The starting design is a 68-residue minibinder that lays two helices against a bacterial cytoplasmic protein. Its structures and all the effects on binding described here are computed, with no input from experiment.

Target: MKQQLTTTVRVEGKGENKAAAFSSALSQVQRTVLQSSANNVLLRIEPQDVKVIKAEESVKREKFLFFFLARERKSYYVALDITVNLTVINTEQVVFVTK

Starting design: MNPREKIEAAIEKLEFKVRIAEILIEDIEEEEEEGGDGDDDEDIRRVVRELIEQYRYQVRILREILNN

This is the structural model for those sequences.
Amino acid sequence: MKQQLTTTVRVEGKGENKAAAFSSALSQVQRTVLQSSANNVLLRIEPQDVKVIKAEESVKREKFLFFFLARERKSYYVALDITVNLTVINTEQVVFVTK
Amino acid sequence: MNPREKIEAAIEKLEFKVRIAEILIEDIEEEEEEGGDGDDDEDIRRVVRELIEQYRYQVRILREILNN
Repeated sequence: MKQQLTTTVRVEGKGENKAAAFSSALSQVQRTVLQSSANNVLLRIEPQDVKVIKAEESVKREKFLFFFLARERKSYYVALDITVNLTVINTEQVVFVTK
Repeated sequence: MNPREKIEAAIEKLEFKVRIAEILIEDIEEEEEEGGDGDDDEDIRRVVRELIEQYRYQVRILREILNN
């Protein structure tokens, strides 16, 4: 039975720069939606809204050679809520014939 | 999956990410019109626009491969 649903999923990303953190989060959206729809055949997924829930920078100082050489290492973390419209086929009521 | 189908799937994944990134840009621009704090939003907007350009470039390369 073909249905249209709206759902929101949360994805997270980390990286050594801001673009990498966002790219990591964005790459997880489709998989996360598929995992939440395990009893359905997913026909179409349309993004509708995106909200940034967290965007954080973590700074770590590392000493390197002779205590005179110090550097900062930065890491970035983002969390996004993605609202999507789904078109699915619900398979729970489909009867399979035993051969 | 044959190589052509793998390339087509990669294009679809990239285009999906572009679509999400574009929605985020639209939301940021709407917040700026409402007088929100622009410093953090401008930084996010620039990063997301760079990602869109990278994804679109990758799509272009992949489509050239399909056509040859």

The target presents a helical face, running from K18 to Q30, beside strands that carry I45, P47 through V52, and I82. The binder's first helix spans both surfaces: F16 lies against target V29, Q30, I45 and P47, I20 sits among target L26, V29, P47, V50 and I82, and I23, L24 and D27 follow the strand. On the second helix, D43 forms a salt bridge with target K18, V47 and L51 cover the region around target A19, and Y55 hydrogen-bonds to target S23. Each candidate is compared with the parent, the best design so far. Residues belong to the binder unless marked as the target's.

The first candidate combines K17Y, D27R, D43A and L51D, and gives a large predicted loss. It cannot be placed reliably on the target, so only the old contacts offer clues. D43A removes a salt bridge, while L51D puts a carboxylate where leucine covered target A19, F22 and S23. Burying a charge there is probably costly.

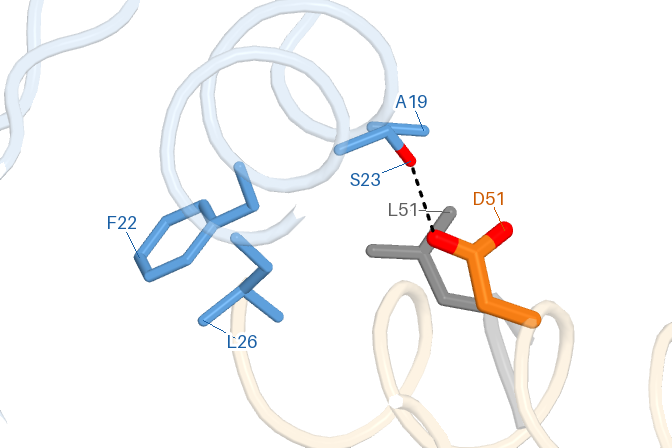
L51D near target A19, F22, S23 and L26, with the old side chain gray, the new one orange and target residues blue. These views use one predicted model apiece and draw its polar contacts as dashes; only those that persist from model to model count as bonds in the text.

With F16D, I23A and Y55M, the modelled interface deteriorates sharply, and no dependable pose emerges. Aspartate replaces a ring that rested on target V29, I45 and P47, alanine shortens the side chain along the strand, and methionine lacks the hydroxyl that bonded to target S23. Any of these could contribute.

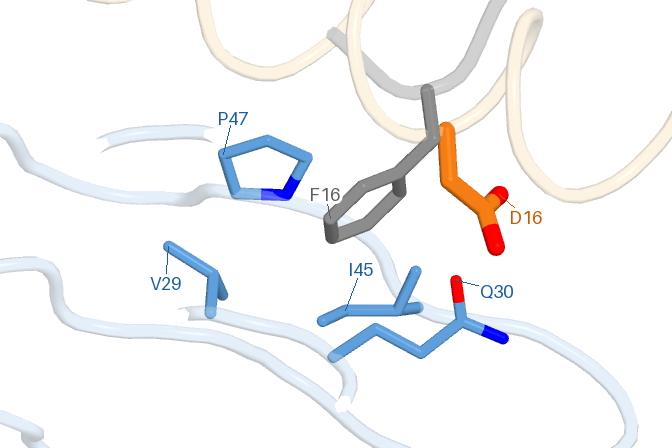
F16D beside target V29, Q30, I45 and P47.

The combination K17E, I23L, L51Y and Y55G underperforms in silico. E17 still touches target L26, but L23 loses target D49 and V50, suggesting that leucine follows the strand less well than its isomer. Y51 trades target A19 for L26, and G55 gives up the hydrogen bond to target S23.

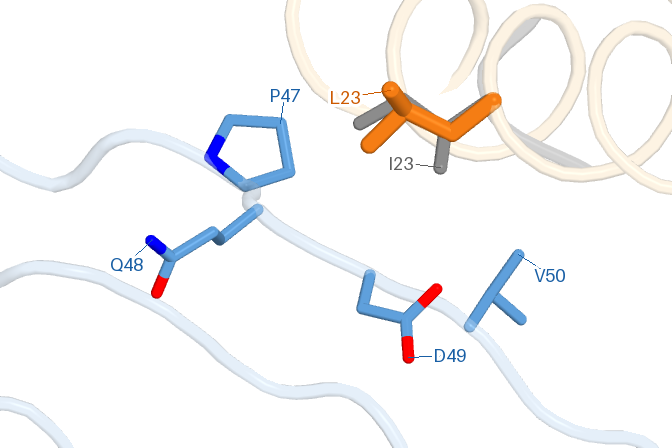
I23L beside target P47, Q48, D49 and V50.

F16I, V47I and L51G together are predicted to be strongly deleterious, leaving the binding mode uncertain. Glycine removes the side chain that covered target A19 and F22, and it also tends to destabilize helices. Isoleucine keeps position 16 hydrophobic, but branches close to the backbone and may fit differently.

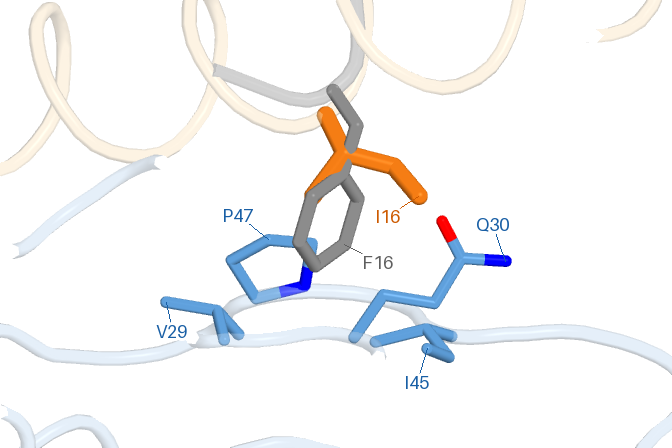
F16I with target V29, Q30, I45 and P47.

The set F16L, K17L, I20L and I23T is predicted to be neutral. L16 retains target I45 and P47 while losing V29 and Q30, L17 adds target S27, and L20 keeps its neighbors except target V50. T23 preserves the strand contacts of isoleucine, perhaps because both branch at the beta carbon. D27 also gains a hydrogen bond to the backbone of target V50, so gains and losses may cancel. The parent is retained.

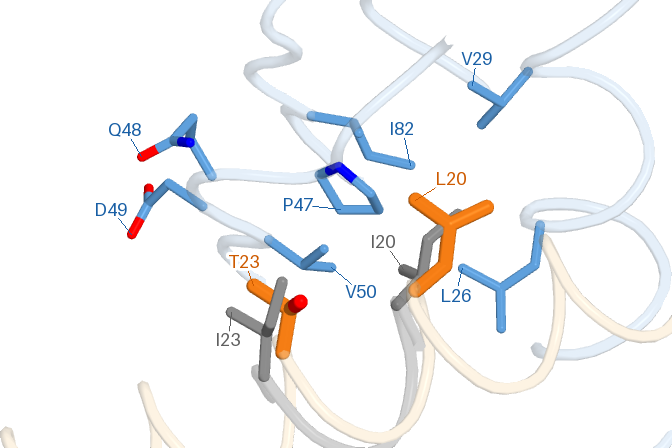
I20L and I23T among target L26, V29, P47, Q48, D49, V50 and I82.

A large predicted loss follows K13Y, F16D and R19L, with no trustworthy placement. K13 and R19 only grazed target Q30 and P47, respectively, whereas F16 made extensive contact. Aspartate on that largely nonpolar patch is therefore the leading suspect, though it is not tested alone.

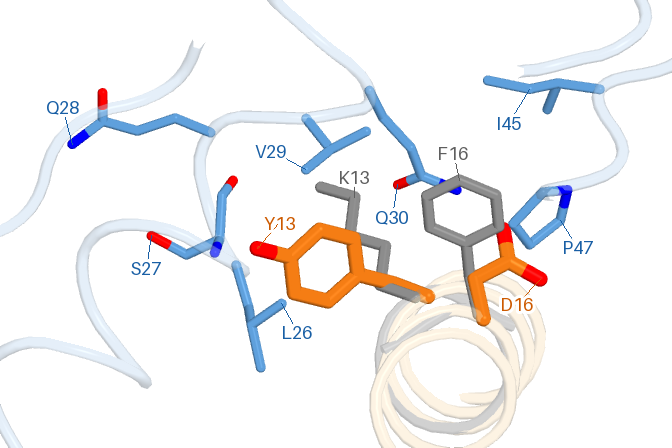
F16D and K13Y superimposed on the parent's pose, with target L26 through Q30, I45 and P47.

F16L, V47I and N68I leave the modelled interface about as good as before, and the parent stands. L16 reaches target Q30, I45 and P47, so an aromatic ring appears dispensable. I47 meets target K18 and A19 just as valine did, and residue 68 remains off the interface.

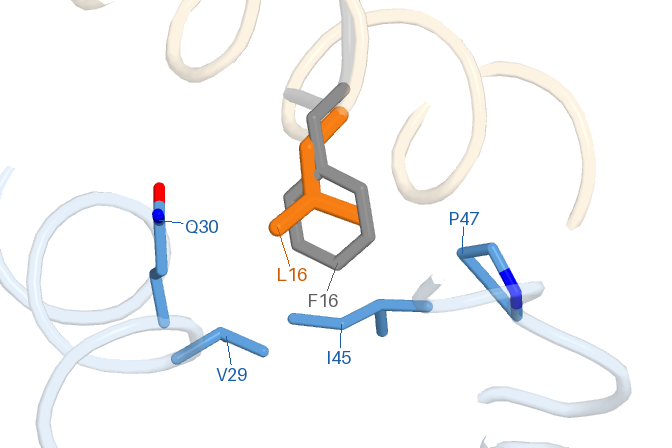
F16L against target V29, Q30, I45 and P47.

The candidate carrying F16V, I20F and L51V underperforms badly in silico and finds no reliable pose. All the new residues are hydrophobic, which points to shape. The valines shorten the reach of positions 16 and 51, while phenylalanine may crowd the site that I20 fills between the target's helix and strands.

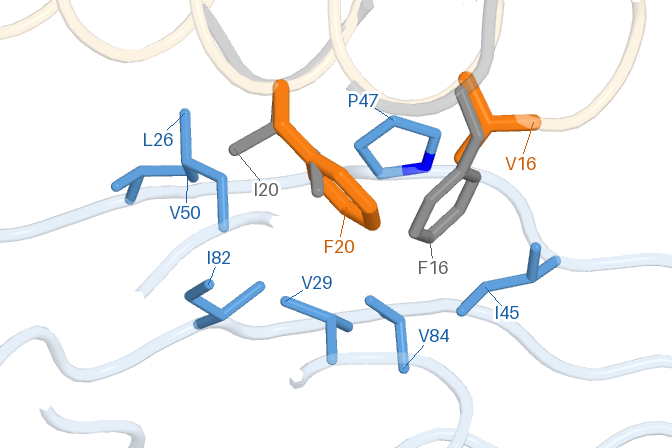
I20F and F16V with target L26, V29, I45, P47, V50, I82 and V84.

L24A, D27L, V47I and Y55F are predicted to be highly deleterious as a group, and the pose is unresolved. V47I has already appeared in a neutral candidate, so suspicion falls elsewhere. A24 shortens a side chain that met target V50 and V52, L27 puts a nonpolar group beside target D49, and F55 cannot hydrogen-bond to target S23.

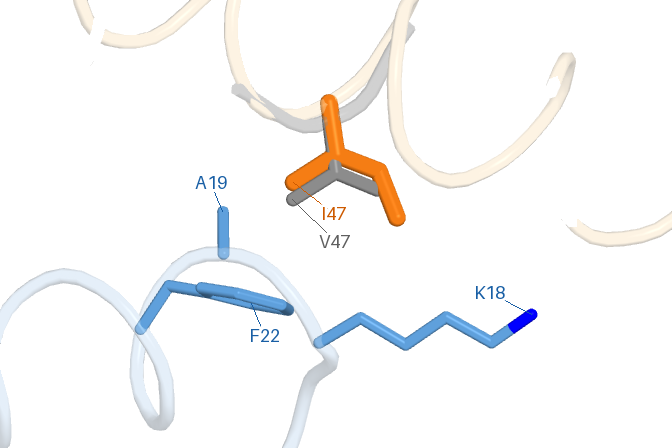
V47I near target K18, A19 and F22.

For K13L, I20R, I23F and D27S, the predicted loss is again large, with no credible docking. I20R introduces a long, charged side chain among target L26, V29, V50 and I82, which offer it no countercharge. The bulk of F23 along the strand may add to the difficulty.

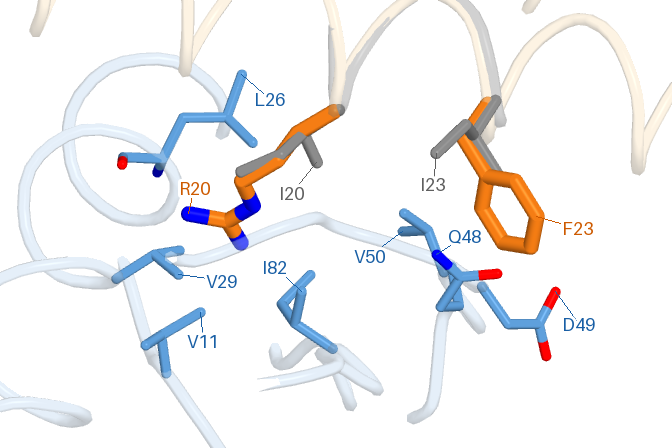
I20R and I23F superimposed on the parent's pose, with target V11, L26, V29, Q48, D49, V50 and I82.

K13H, F16L, D27R and V47I yield a predicted gain. D27 faced the like charge of target D49, whereas R27 forms a salt bridge with it and hydrogen-bonds to the backbone of target Q48. H13 rests against target S27 and Q30, and K17 gains a hydrogen bond to target S27. L16 and I47 repeat their contacts from the earlier neutral candidate, suggesting that the benefit comes from R27, H13 or both. This candidate becomes the parent, with all four substitutions carried forward.

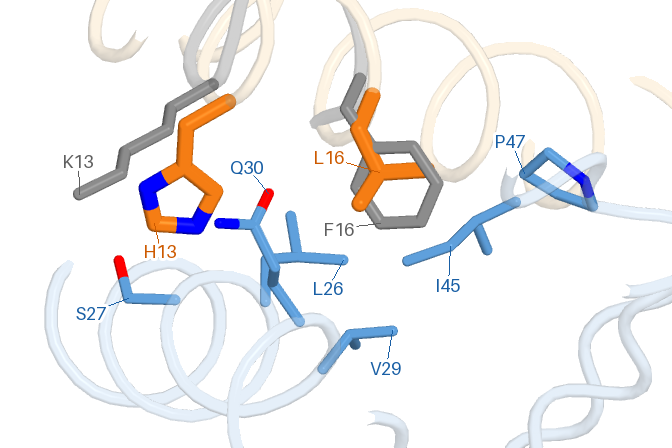
F16L and K13H with target L26, S27, V29, Q30, I45 and P47.

Introducing L16Q, I20G, R27N and Y55N causes a large predicted loss, and the binder has no well-defined position. Glutamine makes position 16 polar, and glycine empties the hydrophobic site at 20. N27 cannot form the salt bridge with target D49, and N55 is probably too short to stand in for tyrosine.

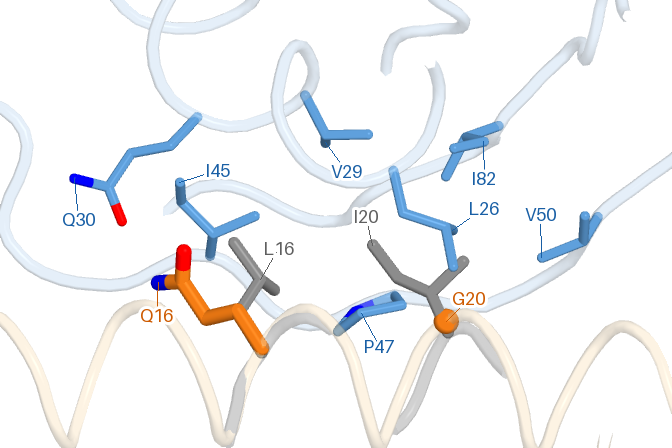
I20G and L16Q superimposed on the parent's pose, with target L26, V29, Q30, I45, P47, V50 and I82.

With K17L, E30R and D40V, the modelled interface deteriorates. L17 keeps target L26 but cannot hydrogen-bond to target S27. R30 only brushes target D49, and V40 makes no lasting contact. Meanwhile R27 loses its backbone hydrogen bond and approaches the like charge of target K51. The responsibility cannot be assigned to one change.

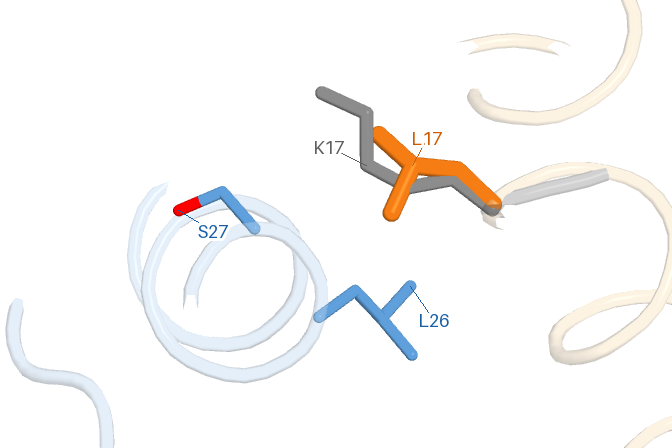
K17L beside target L26 and S27.

I23M, R27A and L51M are predicted to be strongly deleterious. Both methionines keep the contacts of the residues they replace, but A27 loses the salt bridge to target D49 and the hydrogen bond to target Q48. Those lost polar interactions are the most visible explanation, although I20 also loses target V50 and the flexible methionines may carry their own cost.

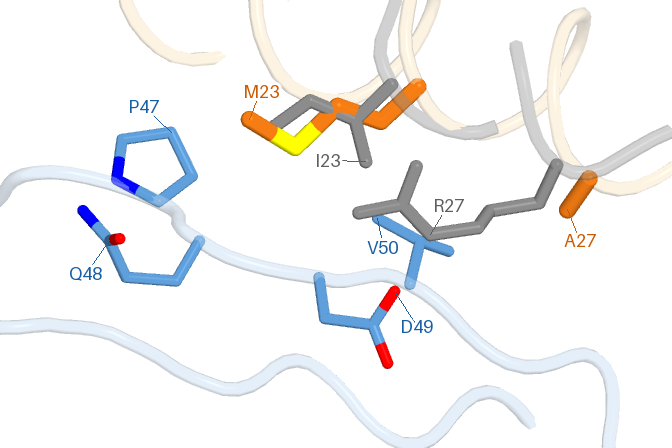
I23M and R27A along target P47, Q48, D49 and V50.

The candidate with I20L, I23V and I28L outperforms the parent in silico. L20 keeps the same target neighbors as isoleucine, V23 retains target P47, D49 and V50 but drops Q48, and L28 makes no persistent target contact. R27 exchanges its backbone hydrogen bond for contact with target K51. These contacts do not explain the gain, which might reflect subtler fit or leucine's preference for helices. All three substitutions pass into the new parent.

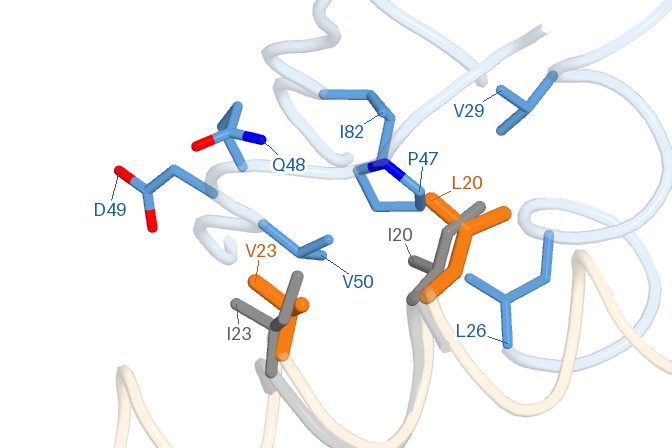
I20L and I23V among target L26, V29, P47, Q48, D49, V50 and I82.

K17L, R27M, D43S and I47L bring a large predicted loss. M27 still touches target D49 but has no charge to pair with it, and L17 forfeits the hydrogen bond to target S27. S43 gives up what was by now only a marginal contact with target K18. L47 adds target F22, but L20 loses target V50 and L51 loses target S23. The missing salt bridge is again a plausible cause.

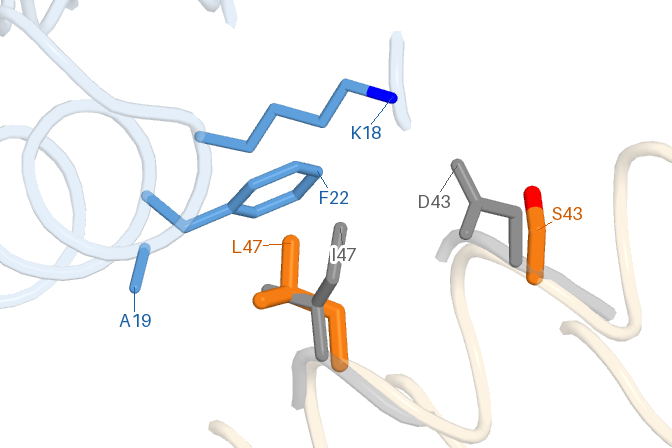
I47L and D43S near target K18, A19 and F22.

H13D, K17L, E30R and D41L are predicted to be neutral, so the parent is kept. D13 barely reaches target Q30, L17 touches target L26 and S27 without a hydrogen bond, and L41 lies off the interface. R30 now forms a salt bridge with target D49, which may offset the losses. K17L and E30R also appeared together in a candidate that underperformed, so their effect may depend on context.

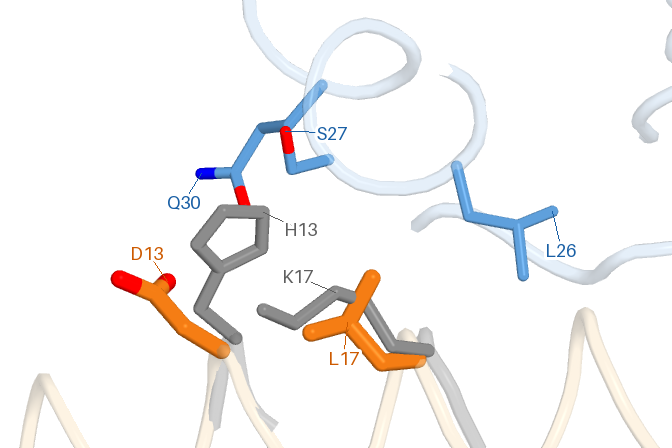
K17L and H13D with target L26, S27 and Q30.

With L20E, I47A and Y55R, the modelled interface deteriorates severely, and no convincing pose remains. Glutamate would bury a charge in the hydrophobic site around target V29, V50 and I82. Alanine offers less surface to target K18 and A19, and arginine replaces the tyrosine that bonded to target S23.

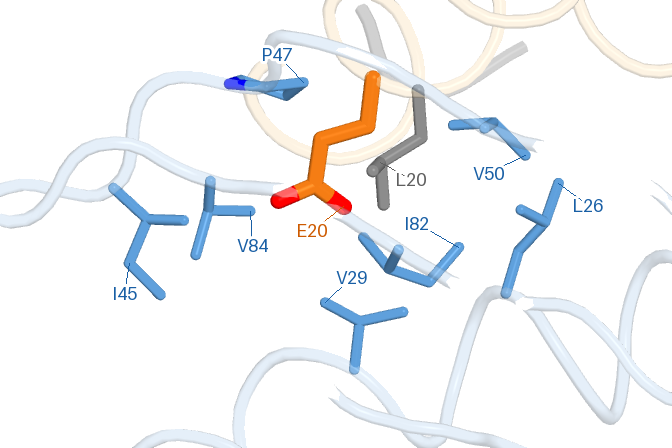
L20E superimposed on the parent's pose, with target L26, V29, I45, P47, V50, I82 and V84.

The best design overall carries K13H, F16L, I20L, I23V, D27R, I28L and V47I. It far outperforms the starting design in silico, and its interface is predicted with confidence.

Final design: MNPREKIEAAIEHLELKVRLAEVLIERLEEEEEEGGDGDDDEDIRRIVRELIEQYRYQVRILREILNN

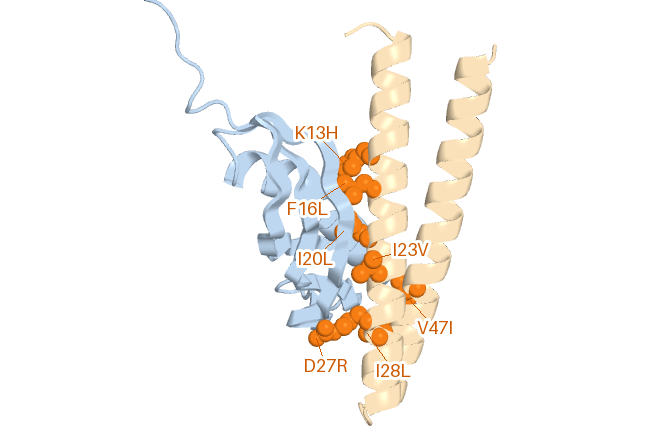
The whole final complex, with the target pale blue, the binder pale orange and side chains that differ from the start as orange spheres.

For this target, the predictions favor a well-fitted hydrophobic center with polar partners at its edges, though each preference is inferred from substitutions made in groups. Position 20 suits leucine or isoleucine, filling the site formed by target L26, V29, P47, V50 and I82. Position 16 suits leucine or phenylalanine over target I45 and P47. Position 23 suits a beta-branched residue along the strand, whether valine, isoleucine or threonine. Arginine at 27 supplies a countercharge for target D49, while H13 and K17 make useful but apparently replaceable contacts around target S27.

On the second helix, the predictions favor valine or isoleucine at 47 against target K18 and A19, leucine at 51 over target F22, and tyrosine at 55 bonded to target S23. Every candidate that alters L51 or Y55 underperforms, as does every one that replaces R27 with an uncharged residue. The changes to avoid are charges at 16, 20 or 51, glycine or alanine in place of a side chain that fills the interface, and aromatic bulk at 20 or 23.